# Mutating a nanobody against a Bacillus DUF1433 protein

The target is a DUF1433 domain-containing protein from Bacillus.

Target sequence: MKEKSDQEKAEEFAEKMKPKIEERLHKKDIHHFIEKITFKKKVVISPMGYVTVDGYINDDAEKFYFSASLIHKSNEIGSMSYSPELSYRFKDWDKYKDEPKIKENYLNSLSKKEREQYLKDIGEKE

Starting nanobody, numbered sequentially rather than by an antibody scheme: QVQLQESGGGLVQPGGSLRLSCAASGTIVSTNDMGWYRQAPGKERELVASITSSGRPLYAESVEGRFTISRDNVKNTLYLQMNSLKPEDTAMYYCRDETRDSWGQGTQVTVSS

Structure prediction before any mutation:
């Protein structure tokens, strides 16, 4: 009987942890932007020994990608990382009322088409 | 071989800004995946931000909206612009060439009133 490789063990662990990653993503998804979550098949063992699982949202791997660093010893998500476009889809702008330029600057960085789509994605009207 | 030299750390008040630089030699920043990591005393080293060879950034949840990773391919240098700094950002910050699995020596960032 062959022992499983470190890569095979990491893949099995990542598979078990996917429901927790999905739960974490849905908790962040205050605007109900997520329609589909896709995990990449390859997992990476980080230099610190974490298992890293990458994925993307709504079939858009170029704009809406994320990474989860998983702690095997405690069966926890150690950290989540997001692309800028995904992060802004999770942003709770009510918490930034004292810093209105942050939202304004982001919106102004977008083309007209991109801004219209963003506002739709977060349930706002231009 | 691969040498990564961080600079730009220091002491700053909460709400302040710093820009970290990582000058690279023996490797090419624009062709590799690159990253910034940090380690606070008593804690494990964690990813802060990364950027792929094609220029796609990724940010840890704890720094999103406050930090920006970028690179200057002419100067072969990786940057981390850190705005709205908090005491929780206090750590030794490390540049890493993800492709070559090479680390810099680190630069200290201390956010304290």
């Amino acid at each position: 009987m062959k022992e499983k490789s470190d890569q095979e063990k990491a893949e099995e662990f990542a598979e078990k942890m996917k429901p927790k990653i999905e739960e974490r993503l849905h908790k962040k998804d205050i605007h109900h932007f997520i329609e589909k979550i896709t995990f990449k098949k390859k997992v990476v063992i980080s230099p610190m020994g974490y298992v890293t699982v990458d994925g993307y949202i709504n079939d858009d791997a170029e704009k809406f990608y994320f990474s989860a660093s998983l702690i095997h010893k405690s069966n926890e998500i150690g950290s989540m990382s997001y692309s800028p476009e995904l992060s802004y889809r999770f942003k709770d702008w009510d918490k930034y009322k004292d810093e209105p330029k942050i939202k304004e600057n982001y919106l102004n960085s977008l083309s007209k088409k991109e801004r219209e789509q963003y506002l739709k994605d977060i349930g706002e009207k231009e | 071989q691969v040498q990564l030299q961080e600079s730009g750390g220091g002491l700053v008040q909460p709400g302040g800004s710093l820009r970290l630089s990582c000058a690279a030699s023996g490797t090419i920043v624009s062709t590799n995946d690159m990253g910034w990591y940090r380690q606070a005393p008593g804690k494990e080293r964690e990813l802060v931000a990364s950027i792929t060879s094609s220029g796609r950034p990724l940010y840890a949840e704890s720094v999103e909206g406050r930090f920006t990773i970028s690179r200057d391919n002419v100067k072969n240098t990786l940057y981390l612009q850190m705005n709205s700094l908090k005491p929780e950002d206090t750590a030794m910050y490390y540049c890493r060439d993800e492709t070559r699995d090479s680390w810099g020596q680190g630069t200290q960032v201390t956010v304290s009133s």

All structures and binding outcomes here are computed predictions, not measurements.

## Design 1: p.Leu58Asp

Leu58, in the nanobody's CDR2 loop, rests against the target's strand residues Tyr65, Phe66, Ser81 and Tyr82. With aspartate in its place, the design is predicted to bind far worse than the starting nanobody. No reliable bound arrangement emerges. A likely reason is that leucine covers a largely aromatic patch, where a carboxylate would lose its water with little compensation.

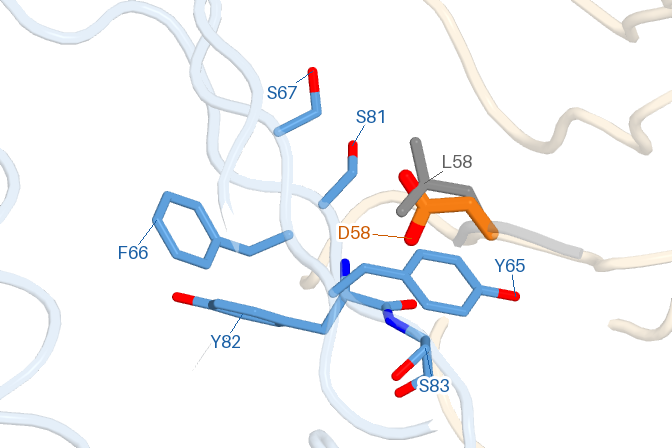
p.Leu58Asp laid onto the earlier design's pose, with the old side chain gray, the new one orange and target residues, including Tyr65, Phe66 and Tyr82, blue. The close-ups each come from a single predicted structure, whose polar contacts are dashed; the text follows the consensus of the predictions, so the two can differ.

## Design 2: p.Pro57Asp and p.Arg96Phe

Pro57 in CDR2 touches target Pro84 and hydrogen-bonds through its backbone to target Tyr65, while Arg96 in CDR3 lies against target Pro47. Mutating both is predicted to impair binding. The new residues keep these contacts, and Asp57 adds a hydrogen bond to Tyr65, but the nanobody's Glu61 loses its salt bridge with target Lys28. Losing proline's rigidity may matter, although the two mutations cannot be judged separately.

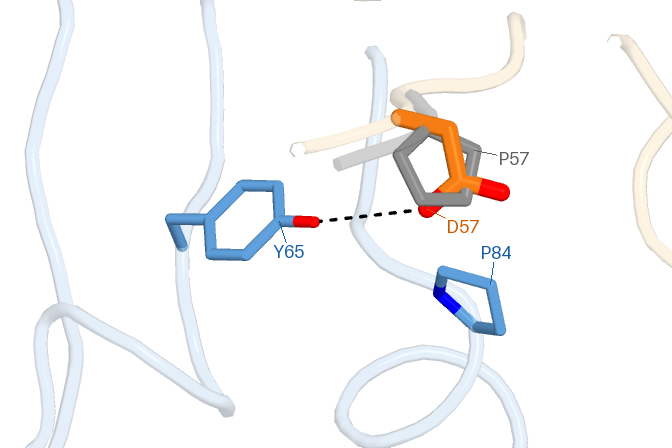
p.Pro57Asp beside target Tyr65 and Pro84.

## Design 3: p.Arg56Ile

Arg56 in CDR2 forms a salt bridge with target Glu62, hydrogen-bonds to the backbone of target Ala61 and leans on target Tyr65. The isoleucine variant is expected to be a much weaker binder. Its position on the target is uncertain. Isoleucine has neither arginine's reach nor its charged, hydrogen-donating tip, so it probably cannot engage this target loop.

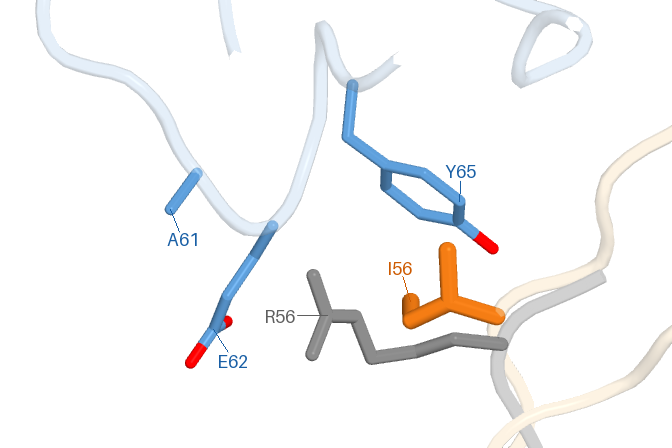
p.Arg56Ile with target Ala61, Glu62 and Tyr65.

## Design 4: p.Leu58Asn

Asparagine replaces the leucine that contacts target Tyr65, Phe66, Ser81 and Tyr82. Computed binding goes down sharply, and the complex cannot be modelled with confidence. Because asparagine is neutral, charge alone is unlikely to explain the aspartate result. The patch appears to favor a nonpolar partner.

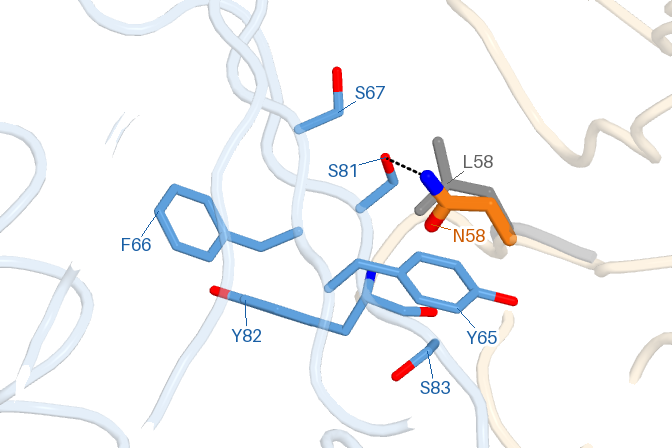
p.Leu58Asn among target Tyr65, Phe66, Ser81 and Tyr82.

## Design 5: p.Arg96Ile

This mutation changes only the CDR3 arginine that touches target Pro47. It is predicted to be deleterious. Ile96 still meets Pro47, and the nanobody's framework residue Arg45 gains a backbone hydrogen bond with target Tyr50. The contacts do not explain the decline, but evidently touching Pro47 is not enough.

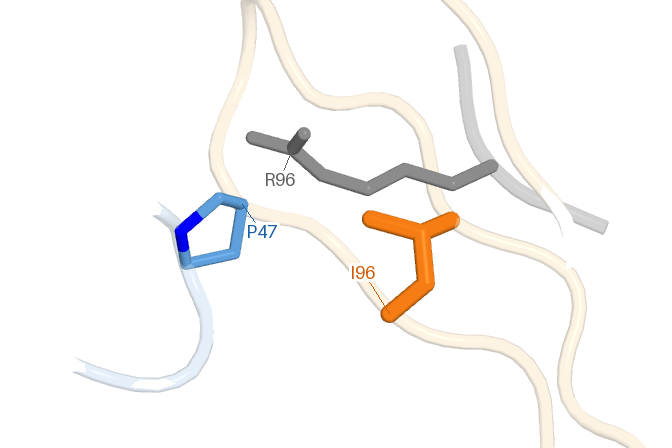
p.Arg96Ile next to target Pro47.

## Design 6: p.Arg96Val

Valine takes the place of Arg96, the neighbor of target Pro47. The design is predicted to bind far worse. Val96 has no persistent contact with the target, and the nanobody's Trp103 loses touch with target Met48. A new salt bridge between nanobody Glu64 and target Lys91 does not compensate. Valine is probably too short to reach the Pro47 loop.

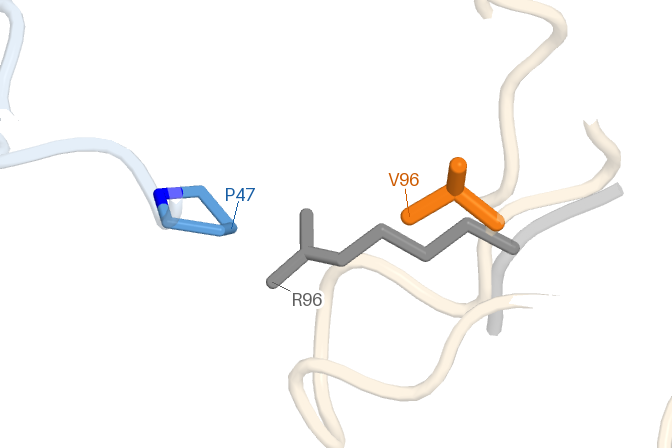
p.Arg96Val and target Pro47.

## Design 7: p.Leu58Pro and p.Tyr59Phe

Leu58 covers the target's aromatic patch. Beside it in CDR2, Tyr59 touches target Pro84 and forms a backbone-to-backbone hydrogen bond with target Tyr82. Together, the mutations are predicted to impair binding severely, leaving no dependable model of the complex. Proline could distort the backbone next to that hydrogen bond, but its effect is not isolated.

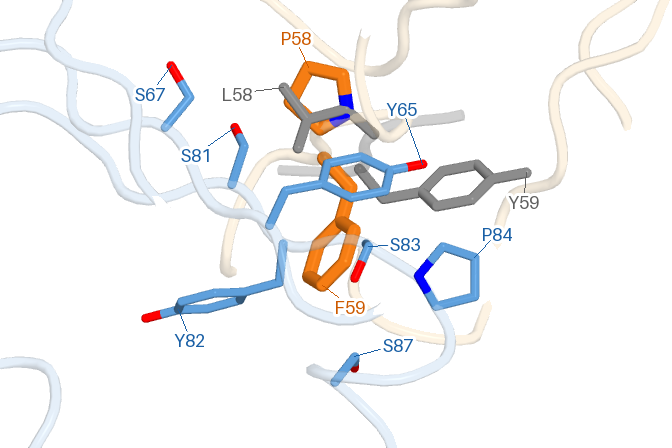
p.Leu58Pro and p.Tyr59Phe laid onto the earlier design's pose, near target Tyr65, Tyr82 and Pro84.

## Design 8: p.Pro57Thr and p.Leu58Ala

Pro57 contacts target Tyr65 and Pro84, and Leu58 sits against the strands bearing Tyr65 and Tyr82. With threonine and alanine at these positions, computed binding drops steeply. How the variant would dock is unresolved. Alanine offers little nonpolar surface and threonine may loosen the loop, so either could contribute.

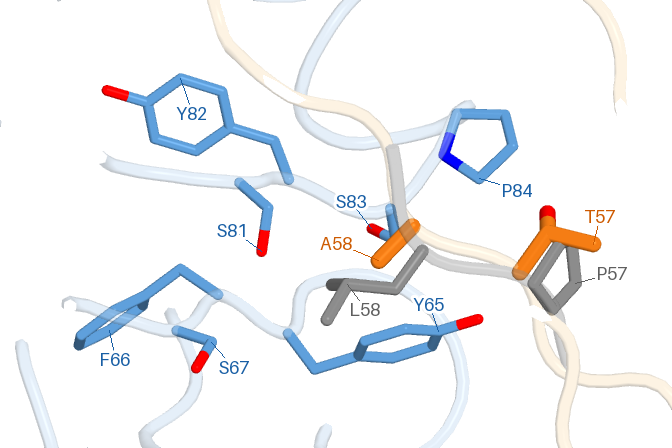
p.Pro57Thr and p.Leu58Ala with target Tyr65, Phe66, Tyr82 and Pro84.

## Design 9: p.Arg56Ile and p.Pro57Ile

Isoleucines replace both Arg56, which reaches target Ala61, Glu62 and Tyr65, and Pro57, which meets target Tyr65 and Pro84. The result is expected to be a far weaker binder, with no convincing placement on the target. Since p.Arg56Ile does this alone, little can be learned about Ile57 except that it offers no rescue.

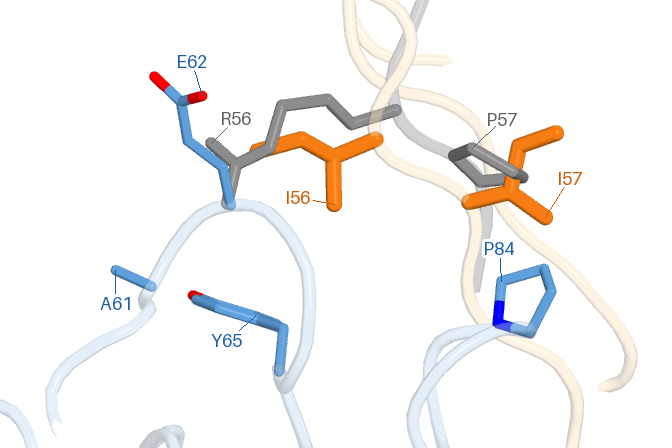
p.Arg56Ile and p.Pro57Ile near target Ala61, Glu62, Tyr65 and Pro84.

## Design 10: p.Leu58His

Histidine puts a ring where Leu58 meets target Tyr65, Phe66, Ser81 and Tyr82. The mutation is predicted to be strongly deleterious. The modelled complex is again unreliable. Although rings can stack with aromatic residues, histidine is polar and flat, and probably substitutes poorly for leucine's branched hydrocarbon.

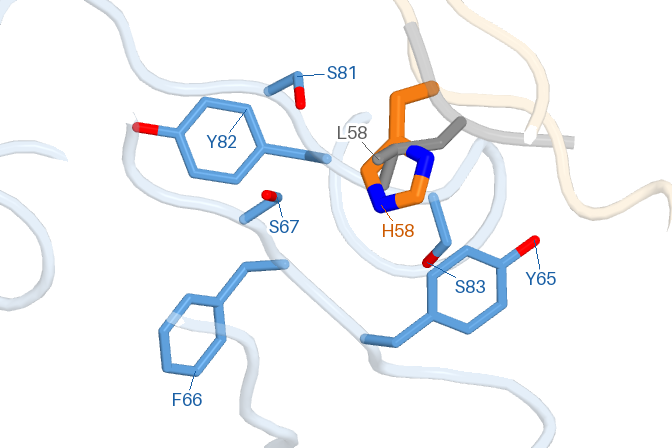
p.Leu58His with target Tyr65, Phe66, Ser81 and Tyr82.

## Design 11: p.Arg96Glu

This mutation reverses the charge of the CDR3 residue lying against target Pro47. Computed binding goes down a long way. Glu96 makes no lasting target contact, although nanobody Glu64 gains a salt bridge with target Lys91. As with valine, the decline accompanies separation from Pro47, perhaps because a shorter, acidic side chain suits this nonpolar loop poorly.

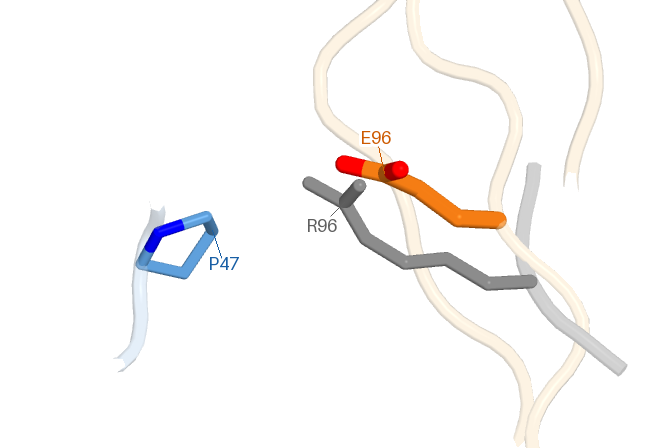
p.Arg96Glu and target Pro47.

## Design 12: p.Arg56Tyr and p.Leu58Pro

Tyrosine replaces the arginine paired with target Glu62, and proline replaces the leucine on the aromatic patch. The design is predicted to bind much worse. No trustworthy binding mode is found. Tyrosine cannot form the salt bridge and proline cannot reproduce leucine's shape, but their shares of the loss are unknown.

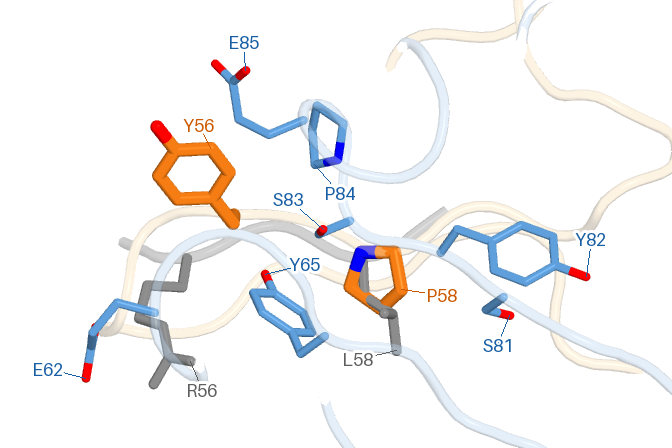
p.Arg56Tyr and p.Leu58Pro near target Glu62, Tyr65 and Tyr82.

## Design 13: p.Arg56Ile and p.Tyr59His

Arg56 contacts target Ala61, Glu62 and Tyr65, while Tyr59 contacts target Tyr82 and Pro84. Mutating the pair is predicted to impair binding greatly, and the nanobody's orientation becomes uncertain. p.Arg56Ile is sufficient to explain this, so histidine at position 59 cannot be judged.

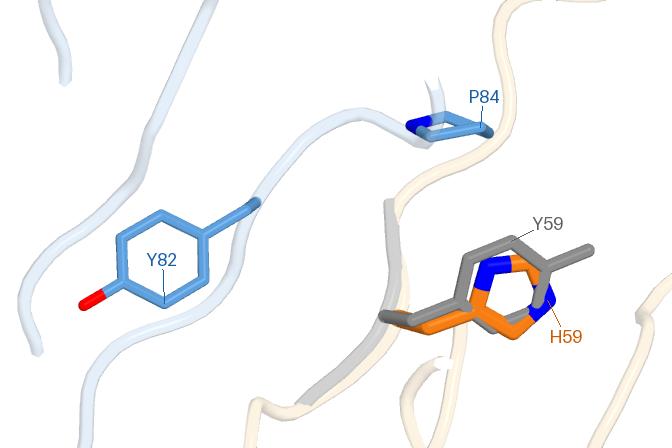
p.Tyr59His laid onto the earlier design's pose, beside target Tyr82 and Pro84.

## Design 14: p.Arg56His and p.Arg96Glu

Two arginines change, one reaching the target's Glu62 loop and the other its Pro47 loop. This design is expected to be a much weaker binder. It has no well-defined docking position. Histidine, shorter and mostly neutral, probably imitates Arg56 poorly, though p.Arg96Glu already causes a large predicted loss by itself.

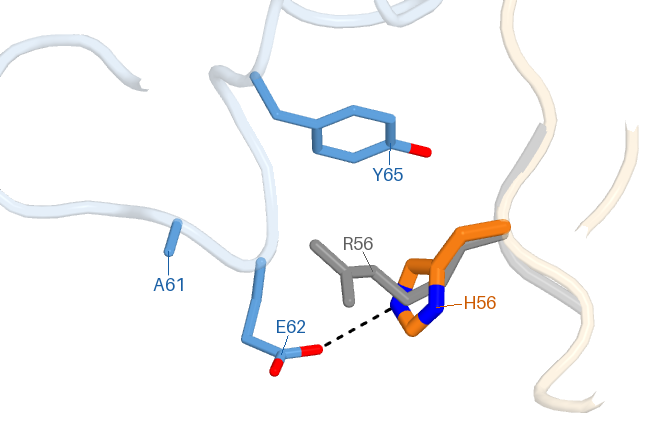
p.Arg56His with target Ala61, Glu62 and Tyr65.

## Design 15: p.Arg56Ile and p.Arg96Lys

Isoleucine replaces Arg56, the partner of target Glu62, while lysine preserves the positive charge of Arg96 beside target Pro47. Computed binding falls sharply, and no credible complex results. The known effect of p.Arg56Ile masks whatever lysine does. The starting nanobody remains the best design so far.

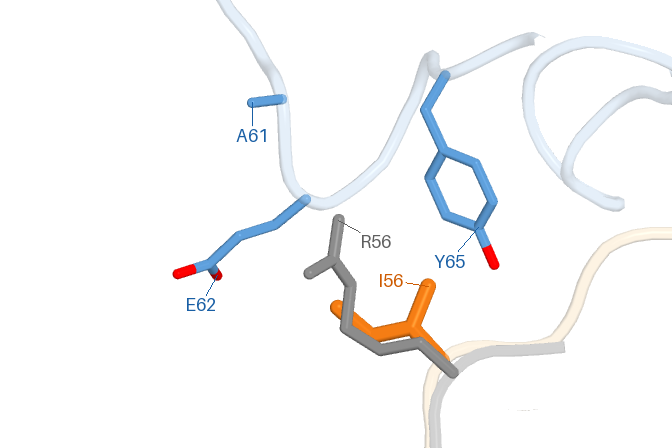
p.Arg56Ile near target Ala61, Glu62 and Tyr65.

## Design 16: p.Tyr59Phe and p.Arg96Tyr

Tyr59, which contacts target Tyr82 and Pro84, loses its hydroxyl group, and Arg96, against target Pro47, becomes aromatic. The combination is predicted to improve binding. It becomes the best design so far, and both mutations are carried forward.

Phe59 retains the backbone hydrogen bond to Tyr82 and the contact with Pro84, and the nanobody's Tyr96 lies against Pro47. Tyrosine rings often stack well on proline, but the contact partners are unchanged and neither mutation is tested alone, so the source of the gain is unclear. The result does suggest that proline was the main difficulty in design 7, which also carries Phe59.

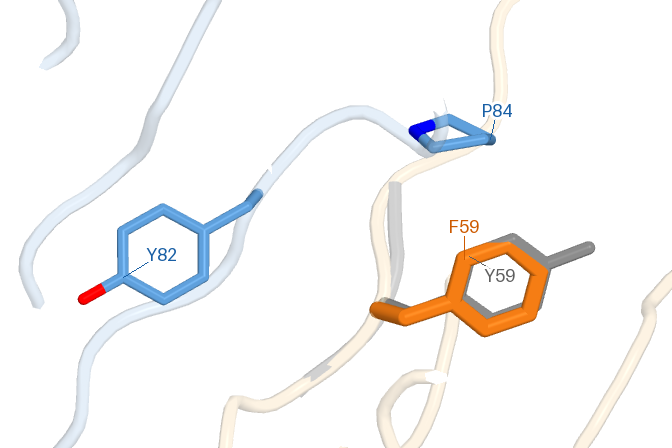
p.Tyr59Phe beside target Tyr82 and Pro84.

## Design 17: p.Phe59Gln

In the best design so far, Phe59 touches target Pro84 and bonds through its backbone to target Tyr82. With glutamine there, the nanobody is predicted to bind better still, and the mutation is kept.

Gln59 preserves both interactions and adds a hydrogen bond to Ser87 in a target helix. Elsewhere, nanobody Tyr37 and Tyr96 gain contact with target Met48, and nanobody Glu64 gains a backbone hydrogen bond with target Lys91. Nanobody Arg45 leaves Met48, while Glu61 and Glu64 lose their salt bridges with target Lys28. Glutamine's flexible, polar side chain probably helps by reaching Ser87, although the wider rearrangement may also contribute.

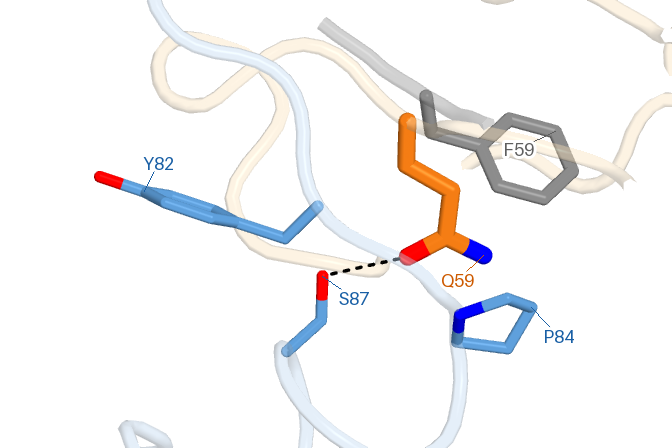
p.Phe59Gln with target Tyr82, Pro84 and Ser87.

## The final design: p.Tyr59Gln and p.Arg96Tyr

Design 17 is the best overall. It is predicted to bind far better than the starting nanobody, and its interface is modelled with confidence.

Final sequence: QVQLQESGGGLVQPGGSLRLSCAASGTIVSTNDMGWYRQAPGKERELVASITSSGRPLQAESVEGRFTISRDNVKNTLYLQMNSLKPEDTAMYYCYDETRDSWGQGTQVTVSS

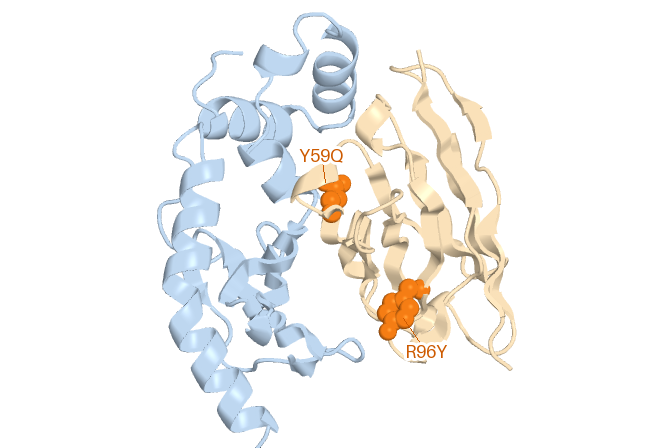
The final complex, with the target pale blue, the nanobody pale orange and the side chains that differ from the start as orange spheres.

## What this target wants from a binder

The predictions favor a CDR2 that keeps Arg56, Pro57 and Leu58. Leucine suits the aromatic patch around target Tyr65, Phe66 and Tyr82, where aspartate, asparagine and histidine are each strongly disfavored. Arg56 seems valuable for its reach and hydrogen bonding as well as any charge pairing: in the final model it still meets target Ala61 and Tyr65, but lacks the Glu62 salt bridge and sits near the like-charged target Lys40. The case for Pro57 is less certain, because it never changes alone.

At position 59, the predictions favor glutamine, which keeps the backbone bond to target Tyr82 and reaches target Ser87. At position 96, they favor a side chain that reaches the target's Pro47 and Met48 loop. Tyrosine does so in the best design, though its own contribution is not isolated, while isoleucine and especially valine and glutamate are disfavored.

Unmutated residues complete the modelled interface. Nanobody Tyr37 and Trp103 contact target Met48, and Glu98 and Asp101 contact target Pro47. Framework Glu61 and Glu64 form salt bridges with target Arg24 and Lys95, respectively. Above all, the predictions favor designs that preserve this arrangement while avoiding polar residues at position 58, the loss of Arg56, and short or acidic side chains at position 96.